This site asks a binder to handle both signs of charge at close quarters. On the target, a twin-arginine translocation signal domain-containing protein from Myxococcota, basic and acidic side chains mingle along helices and a neighboring loop, with a few nonpolar groups among them. A charge that suits one residue can easily end up beside another that repels it.

Target sequence: MLAEDPLDGPPVSRRRWLQTGAAILGALTGVGYAGSASAATRVVALGEVASKVRRDERWLERELKKALKAELARIELPKNARDHFVLSVSLTQLFTKQREGRDPKRGEAESTAVISAVLRKAKGGTLHAILRGKATAVDSHVDAREIELSALHGAVHSALRRVPDAIST

The binder is a nanobody (VHH), starting from this sequence: EVQLVESGGGLVQAGGSLRLSCAASGSISDSNLMGWYRQAPGKQRVVVASILIDGDADYSNSVKGRFTISRDNAKNTVYLQMNSLKPEDTAVYYCWLFEPPNRRYWGQGTQVTVSS

Co-folded model of the target and the binder:
């Protein structure tokens, strides 16, 4: 079911995301999909994925890639679309704090993640949309990486839920 | 649903070793974090160690150098090798699995008692 006819003005979030115009790097320049049937089903391909924060921690980029792949597999995308897209994602913020000592909120952990997702047409590399995702996770007496993973996945969900609408123009 | 089955707890003299195991069963995503928490009598449950699916491990400062976490992904099993045990390591140890963004599972806990 491809009910993603561009009915409409884009979601408010898409308009918010165009404020700077992303630099577009053609992630799929000169690359075609192999296999006739498989190529026809990949409307959005994952391009470059990077962390712009805590870059010495390789696990952040790895887990961001996993979260993106999982979310892309989960969302419903139009089949047989005329255009194919490349999604490139950067982790731009990850701030985590834990309260200890005599603080009234002792043991509470909070993490906020922000990603920037740039959607480009595969043909020509034209900027199509910029989607921002943000999430905050809060819990008590938990592993710091648990909270960071929760925030990271939330930020991915926040951005990628808008992909179907963004590509339906 | 995920089930966690722990084993390996018991009574040991200070300086001794124990190896905890926790087998996870059910539908488990590829994006998970497993590990161990412990809760001593009258205290808060705290993290001991955690391990990402690729083997990247992290430890609390109180156990670094003495405890080793590992996992066997084919069996969805996590292990905690506890060496040079001290009386302050006495606690109920809980296996735990986290599936982002918000799904957390706990084992029933296994008692570890370290006597002088």
């Amino acid at each position: 079911m491809l009910a993603e006819d561009p009915l409409d003005g884009p979601p408010v979030s898409r308009r918010r995301w165009l404020q700077t115009g992303a630099a577009i790097l053609g992630a799929l320049t000169g690359v075609g999909y192999a296999g006739s049937a498989s190529a026809a089903t990949r409307v959005v391909a994952l391009g470059e994925v990077a962390s712009k924060v805590r870059r010495d921690e390789r696990w952040l980029e790895r887990e961001l890639k996993k979260a993106l792949k999982a979310e892309l597999a989960r969302i419903e995308l139009p089949k047989n679309a005329r255009d194919h897209f490349v999604l490139s994602v950067s982790l731009t913020q990850l701030f985590t704090k834990q309260r200890e000592g005599r603080d009234p909120k002792r043991g509470e952990a909070e993490s906020t993640a922000v990603i920037s997702a740039v959607l480009r047409k595969a043909k020509g590399g034209t900027l199509h949309a910029i989607l921002r995702g943000k999430a905050t996770a809060v819990d008590s007496h938990v592993d710091a990486r648990e909270i960071e993973l929760s925030a990271l996945h939330g930020a991915v969900h926040s951005a990628l839920r808008r992909v179907p609408d963004a590509i339906s123009t | 649903e995920v089930q966690l089955v722990e084993s390996g707890g018991g009574l040991v003299q200070a300086g001794g070793s124990l190896r905890l195991s926790c087998a996870a069963s059910g539908s488990i995503s590829d994006s998970n974090l497993m590990g161990w928490y412990r809760q001593a009598p009258g205290k808060q449950r705290v993290v001991v160690a955690s391990i990402l699916i690729d083997g990247d491990a992290d430890y609390s400062n109180s156990v670094k150098g003495r405890f080793t976490i590992s996992r066997d992904n084919a069996k969805n099993t996590v292990y905690l090798q506890m060496n040079s045990l001290k009386p302050e390591d006495t606690a109920v140890y809980y296996c735990w699995l986290f599936e982002p963004p918000n799904r957390r599972y706990w084992g029933q806990g296994t008692q570890v008692t370290v006597s002088s």

Numbering is sequential along each chain and follows no antibody scheme. Every structure and every effect on binding described here comes from computation, not experiment. Each mutant of the binder is made from, and compared with, the best design so far, called the reference.

## Mutant 1

The mutations are p.Ser31Arg in CDR1 and p.Asp54Glu in CDR2. Ser31 hydrogen-bonds to target Glu63, and Asp54 lies against target Arg62 in a salt bridge.

The pair is predicted to bind far better and becomes the reference. In a shifted pose, Arg31 rests on target Lys66 and Ala70, while Glu54 bridges to both Arg62 and Lys66. The longer acid's reach may outweigh the costs, although neither mutation is tested alone: Arg31 nears target Arg74, Glu54 nears target Glu63, and binder Asp56 loses its salt bridge to target Arg145.

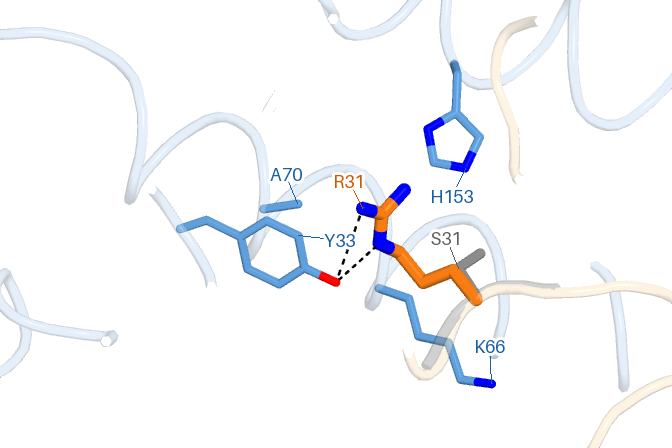
Close-up of p.Ser31Arg with target Tyr33, Lys66, Ala70 and His153, showing the old side chain in gray, the new one in orange and target residues in blue. The close-ups each come from a single predicted structure, whose polar contacts are dashed; some don't hold up in repeat predictions, and the text doesn't count them.

## Mutant 2

In CDR3, p.Trp96Asn replaces a large ring that contacts target Asp143 and Glu146 and hydrogen-bonds to the latter.

Predicted affinity is higher, and Asn96 is carried forward. It only grazes Glu146, so its own contacts do not explain the gain. Removing bulk may let the binder settle differently: the pose moves, and binder Arg31 is no longer close to the like charge of target Arg74.

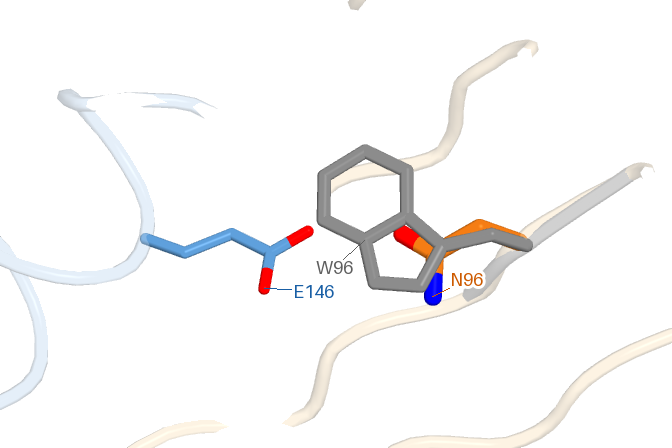
Position 96 with p.Trp96Asn, beside target Glu146.

## Mutant 3

This mutant combines p.Arg31Ile, p.Asp58Asn and p.Pro101Arg. Arg31 rests on target Lys66 and Ala70, Asp58 sits near the like-charged target Asp143, and the backbone of Pro101 hydrogen-bonds to target Ser150.

It is predicted to bind much worse, with no reliable placement on the target. Any relief from neutralizing Asp58 cannot be separated from the effects of the other mutations.

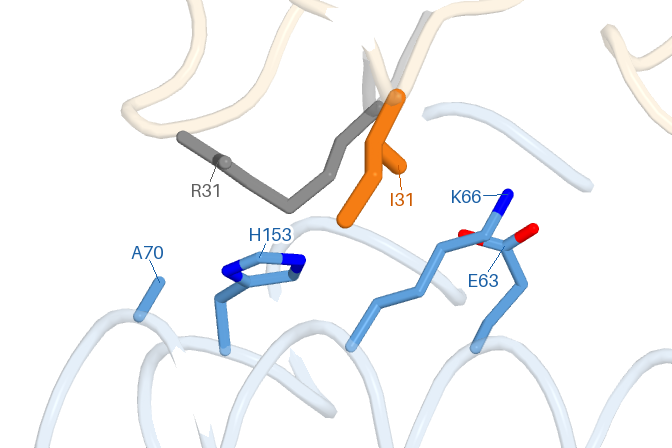
The p.Arg31Ile mutation on the reference pose, with target Glu63, Lys66, Ala70 and His153.

## Mutant 4

The single mutation p.Asp56Ala removes a CDR2 carboxylate. Binder Asp56 forms a salt bridge with target Arg62 and a backbone hydrogen bond with target Arg145.

Predicted affinity is far lower. Ala56 keeps only a faint contact with Arg145, the binder moves, and its Leu33 leaves target Leu149. A methyl group cannot pair with arginine, which suggests that the acid helps hold CDR2 in place.

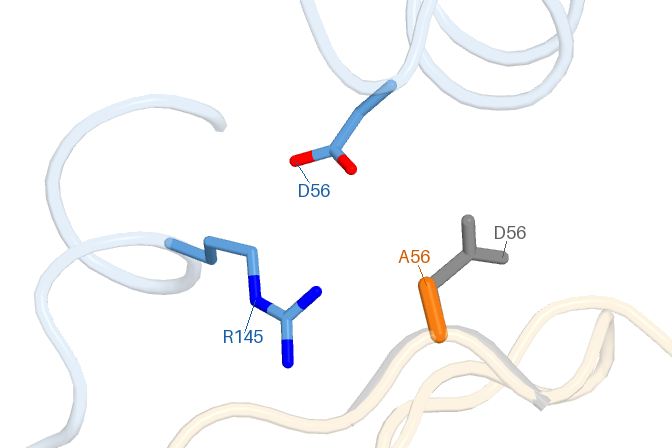
Binder p.Asp56Ala near target Arg145 and the target's own Asp56.

## Mutant 5

CDR3 receives p.Phe98Ile, p.Pro100Leu and p.Asn102Phe. Phe98 lies on target Glu146 and Leu149, Pro100 meets target Leu149 and His153, and Asn102 brushes target Ser150.

The result is predicted to bind far worse, and its position is uncertain. Nonpolar character alone seems insufficient here. Losing the flat ring or the rigid proline could spoil the loop's fit, as could the added bulk at 102.

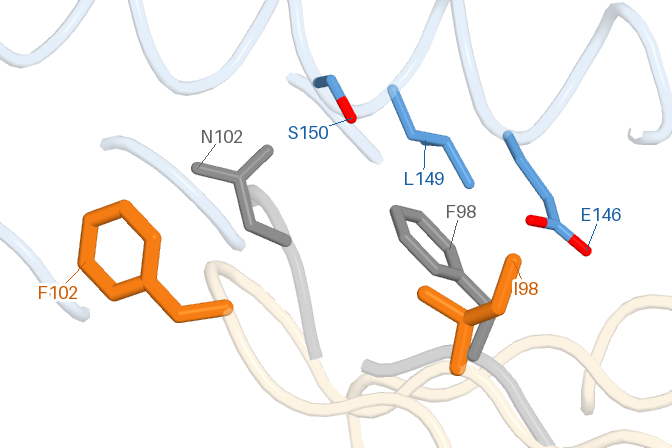
The p.Asn102Phe and p.Phe98Ile mutations on the reference pose, with target Glu146, Leu149 and Ser150.

## Mutant 6

With p.Arg31Gly, the binder gives up the side chain that leans on target Lys66 and Ala70.

A much lower affinity is predicted. The pose changes, and Gly31 hardly reaches target Glu63 and Lys66. Position 31 apparently needs some side chain against this helix, and glycine may also loosen CDR1.

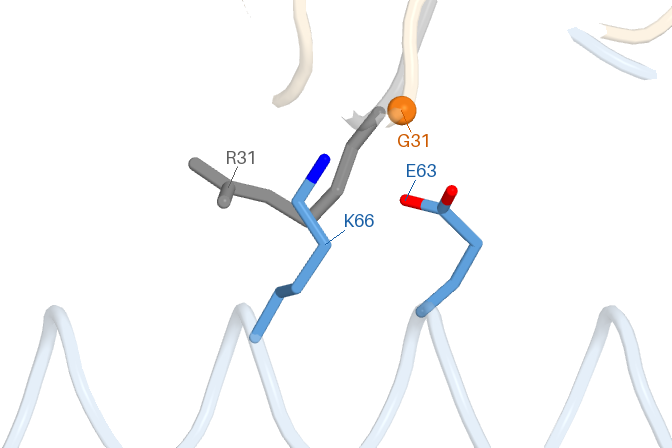
Close-up of p.Arg31Gly by target Glu63 and Lys66.

## Mutant 7

Here p.Arg31Leu, p.Glu54Asp and p.Pro100Phe come together. Arg31 contacts target Lys66 and Ala70, Glu54 pairs with target Arg62 and Lys66, and Pro100 sits on target Leu149 and His153.

This combination is predicted to bind much worse. Leu31 touches Lys66 and His153, and Phe100 spreads over target Glu146, Leu149, Ser150 and His153, but Asp54 bridges only to Arg62. As the pose shifts, binder Leu33 leaves target Arg145 and Leu149, and binder Gln44 loses a hydrogen bond to target His141. The ring's wider contact may come at the expense of the overall fit.

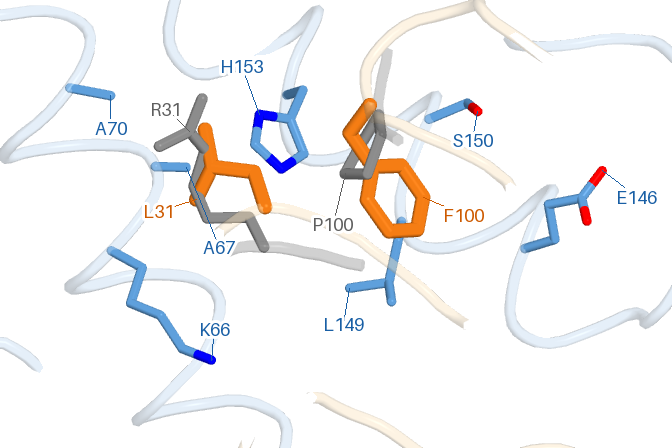
The p.Arg31Leu and p.Pro100Phe mutations among target Lys66, Glu146, Leu149, Ser150 and His153.

## Mutant 8

The mutation p.Asp56Gln puts a longer, neutral amide in place of the acid that pairs with target Arg62 and makes a backbone hydrogen bond with target Arg145.

Predicted affinity is again far lower. In the altered pose Gln56 keeps the backbone bond but has no salt bridge. Taken with the alanine result, this suggests that the negative charge matters and polarity alone cannot replace it.

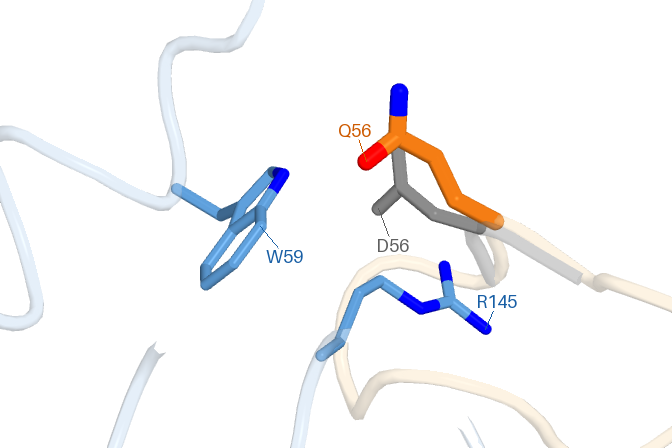
Binder p.Asp56Gln with target Trp59 and Arg145.

## Mutant 9

The mutations are p.Gly55Leu, p.Ala57Pro and p.Arg104Leu. Gly55 has no stable target contact and Ala57 just reaches target Arg145. Arg104, in CDR3, forms salt bridges with target Asp139 and Glu146 and touches target Val142.

The mutant is predicted to bind far worse and yields no trustworthy pose. Leucine cannot balance those acids, and the changes flanking binder Asp56 could also distort CDR2.

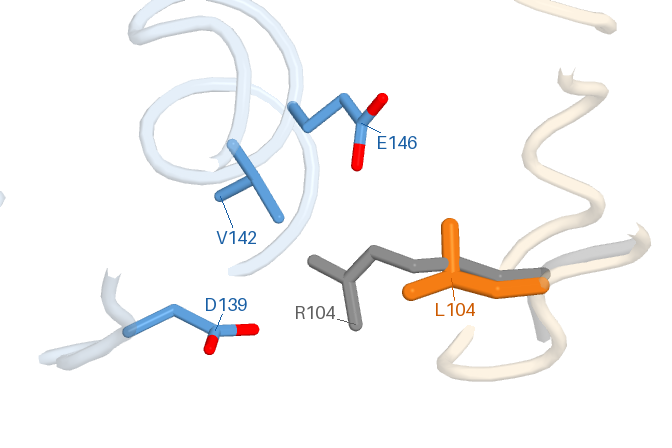
The p.Arg104Leu mutation on the reference pose, with target Asp139, Val142 and Glu146.

## Mutant 10

This mutant carries p.Arg31Ser, p.Ile53Ser and p.Glu99Gln. Arg31 lies against target Lys66 and Ala70, while neither Ile53 nor Glu99 has a lasting target contact.

It is predicted to bind better, and all three mutations enter the reference. Ser31 hydrogen-bonds to target Glu63 and His153 while touching Lys66, Ser53 hydrogen-bonds to Lys66, and Gln99 makes no steady contact. The pose adjusts: binder Leu33 trades target Leu149 for Asp143, and binder Gln44 loses its bond to target His141.

Small hydroxyl groups, able to donate or accept hydrogen bonds, plausibly suit this mixed-charge surface, though no single mutation can be credited. The return to serine also suggests that arginine was not essential to the first gain.

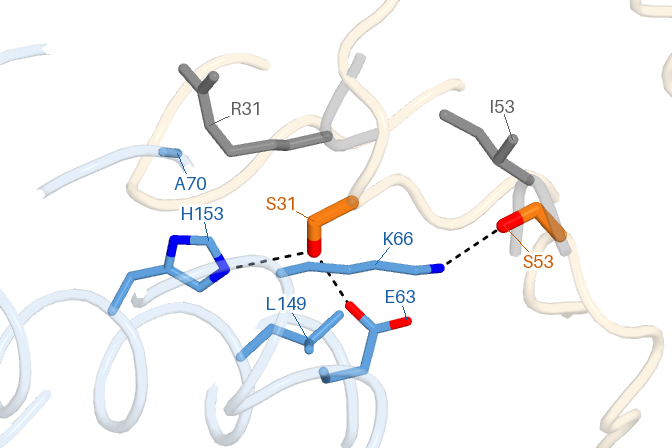
The p.Arg31Ser and p.Ile53Ser mutations near target Glu63, Lys66 and His153.

## Mutant 11

In this design p.Leu33Arg accompanies p.Asp56Gln. Leu33 nestles against target Asp143, Arg145 and Glu146, and Asp56 engages target Arg62 and Arg145.

Predicted affinity is much lower, and the arrangement of the complex is unresolved. Gln56 was already costly alone, so the result says little about Arg33, which would face Arg145 as well as the acids.

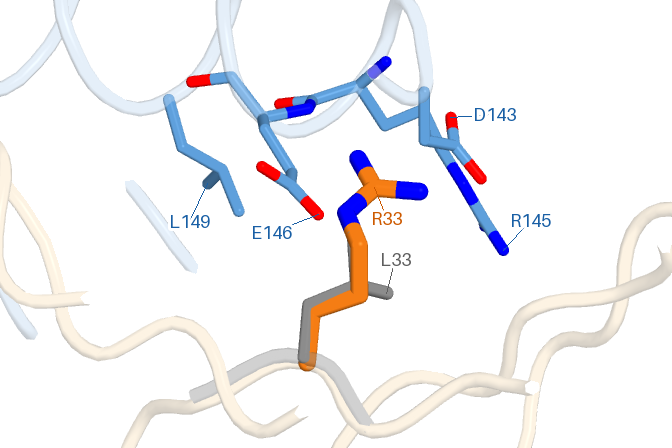
The p.Leu33Arg mutation on the reference pose, with target Asp143, Arg145, Glu146 and Leu149.

## Mutant 12

The set is p.Ser31Glu, p.Phe98Leu and p.Arg104Leu. Ser31 hydrogen-bonds to target Glu63 and His153, Phe98 covers target Glu146, and Arg104 pairs with target Asp139 and Glu146.

These changes give a far lower predicted affinity and no dependable pose. Glu31 would bring negative charge near Glu63, while Leu104 leaves the target's acids without their partner. Either could contribute, as could losing the ring.

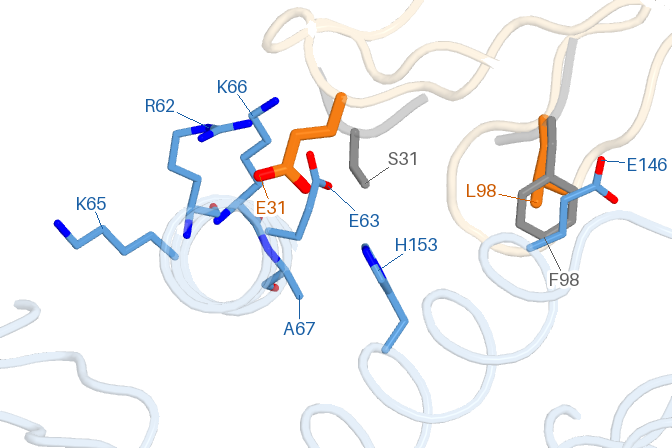
The p.Ser31Glu and p.Phe98Leu mutations on the reference pose, with target Glu63, Lys66, Glu146 and His153.

## Mutant 13

Two serines change through p.Ser31Leu and p.Ser50Leu. Ser31 bonds to target Glu63 and His153, and Ser50, in CDR2, hydrogen-bonds to target Asp143 and Arg145.

The double mutant is predicted to bind much worse, and the model cannot place it with confidence. Leucine offers no side-chain hydrogen bonds and needs more room, a likely mismatch at either polar spot.

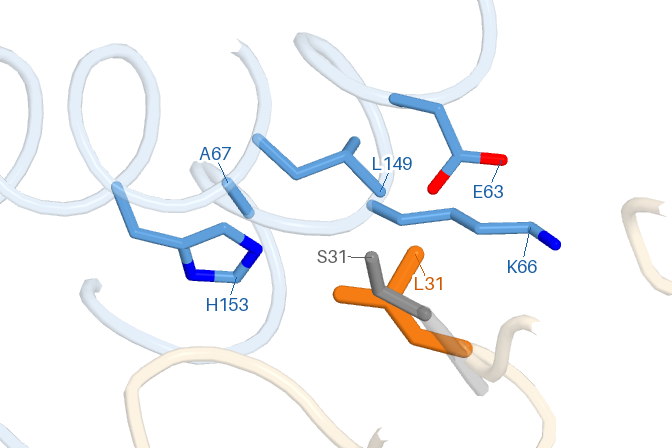
Close-up of p.Ser31Leu with target Glu63, Lys66, Leu149 and His153.

## Mutant 14

This mutant introduces p.Ile51Asp, p.Asp56Arg and p.Phe98Lys. Ile51 lightly touches target Arg145, Asp56 pairs with target Arg62, and Phe98 rests on target Glu146.

Its predicted affinity is far lower, with the binding geometry left in doubt. Reversing the charge at 56 would set arginine against arginine, consistent with the earlier losses there. Asp51 might also disturb the fold, since this position usually faces inward.

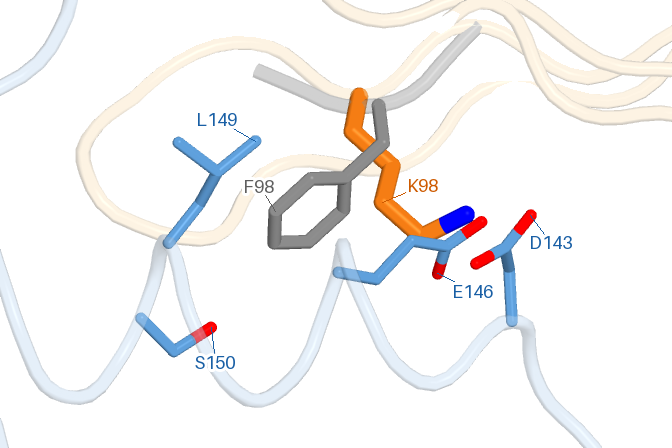
The p.Phe98Lys mutation on the reference pose, with target Asp143, Glu146, Leu149 and Ser150.

## Mutant 15

The mutations are p.Ser50Pro, p.Asp56Gln and p.Pro100Asn. Ser50 bonds to target Asp143 and Arg145, Asp56 engages target Arg62 and Arg145, and Pro100 contacts target Leu149 and His153.

The design is predicted to bind far worse and settles into no convincing pose. Gln56 may be enough to explain this, although proline at 50 also removes both a hydroxyl and a backbone hydrogen-bond donor.

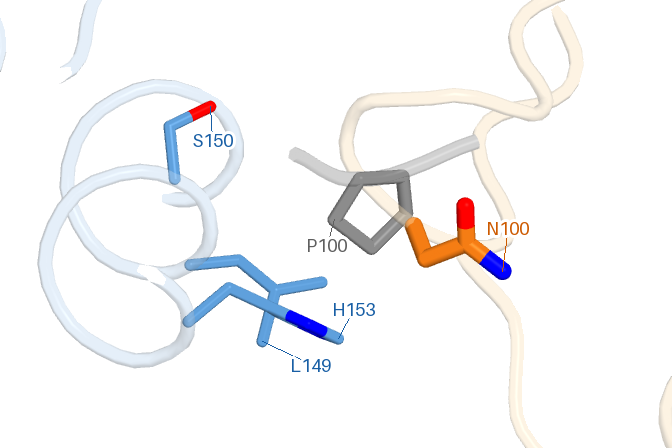
Close-up of p.Pro100Asn beside target Leu149, Ser150 and His153.

## Mutant 16

Each CDR changes, with p.Asp30Ser, p.Glu54Tyr and p.Pro101Gly. Asp30 has a backbone hydrogen bond with target Lys66, and Glu54 bridges target Arg62 and Lys66. Pro101 lies on target Trp17 and bonds through its backbone to target Ser150.

Predicted affinity is much lower, and no clear pose emerges. Tyrosine cannot supply the salt bridges and glycine may slacken CDR3, but these effects are not separated.

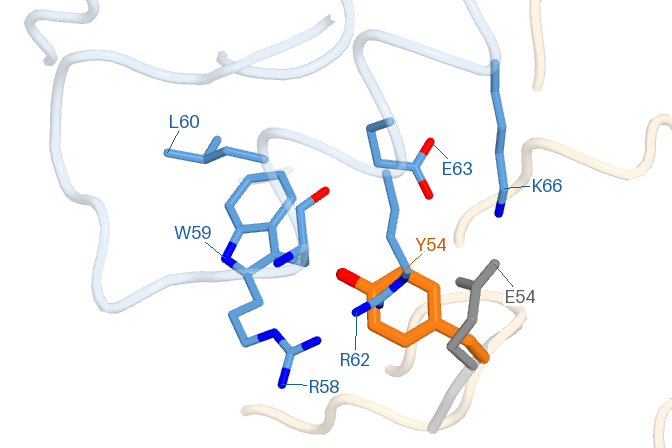
The p.Glu54Tyr mutation on the reference pose, with target Trp59, Arg62, Glu63 and Lys66.

## Mutant 17

Here p.Ser31Tyr joins p.Leu52Met. Ser31 bonds to target Glu63 and His153 and touches target Lys66, while Leu52 sits against target Trp59 and Arg145.

The pair is predicted to bind much worse. Met52 keeps the same partners, whereas Tyr31 retains only the Lys66 contact. The binder shifts, losing the Asp30 bond to target Lys66 and the Leu33 contact with target Asp143, although its Gln44 regains a bond to target His141. The lost hydrogen bonds make tyrosine the likelier cause, without clearing methionine.

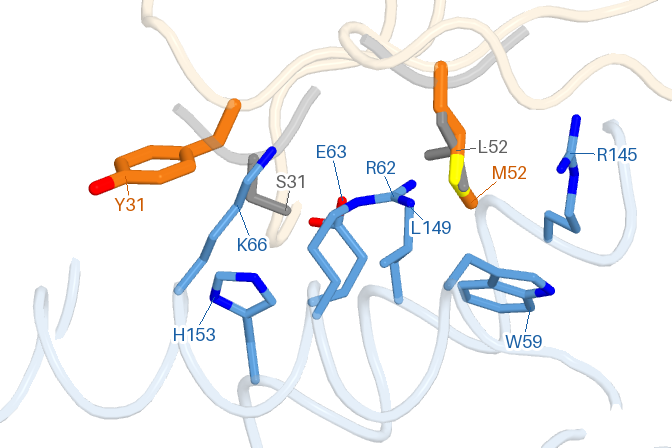
The p.Leu52Met and p.Ser31Tyr mutations with target Trp59, Glu63, Lys66, Arg145 and His153.

## Mutant 18

The lone mutation p.Pro101Leu replaces the CDR3 residue that meets target Trp17 and makes a backbone hydrogen bond to target Ser150.

Leucine gives a far lower predicted affinity, with no credible pose to inspect. As it is also nonpolar, proline's compact shape or its restraint of the backbone probably matters. The arginine and glycine mutants at this position fit that reading.

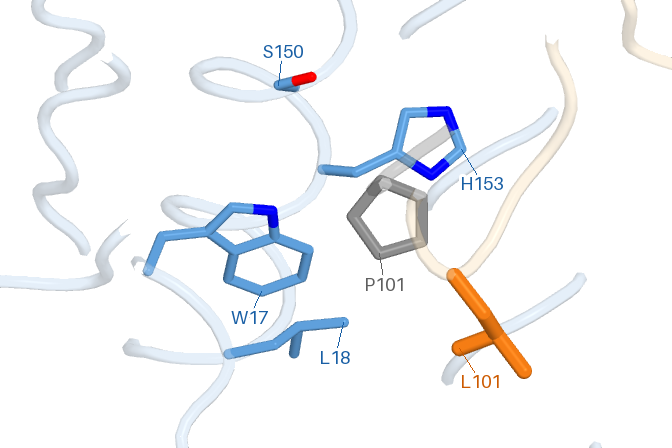
The p.Pro101Leu mutation on the reference pose, with target Trp17, Leu18, Ser150 and His153.

## What this target wants

The best design is mutant 10, which differs from the start by p.Ile53Ser, p.Asp54Glu, p.Trp96Asn and p.Glu99Gln. It is predicted to bind far better than the starting nanobody, with a confidently modelled interface.

Final sequence: EVQLVESGGGLVQAGGSLRLSCAASGSISDSNLMGWYRQAPGKQRVVVASILSEGDADYSNSVKGRFTISRDNAKNTVYLQMNSLKPEDTAVYYCNLFQPPNRRYWGQGTQVTVSS

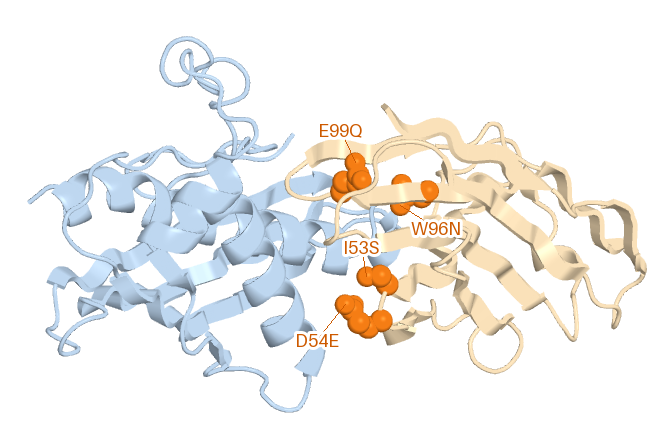
The whole final complex, with the target in pale blue, the binder in pale orange and side chains that differ from the start as orange spheres.

The predictions favor charges matched to each part of the site. Binder Asp56 and Glu54 answer target Arg62 and Lys66, and binder Arg104 answers target Asp139 and Glu146. The case for Asp56 is the firmest, since it rests on single mutations.

Where the target's charges mix, the favored designs use small polar side chains: binder Ser31 by target Glu63 and His153, Ser53 by target Lys66, and Ser50 by target Asp143 and Arg145. Arginine is also tolerated at 31, and asparagine is preferred to tryptophan at 96.

The fit is completed by binder Leu33 and Phe98 against target Glu146, Leu52 on target Trp59, Pro100 on target Leu149 and His153, and Pro101 on target Trp17. Framework Tyr37, Gln44 and Val47, which were never varied, meet the target loop from His141 to Asp143.

The predictions argue most directly against removing the acid at 56, placing glycine at 31 or exchanging Pro101 for leucine. From combined mutations only, they also discourage replacing the interface's hydrogen-bonding serines and paired charges with bulky nonpolar groups.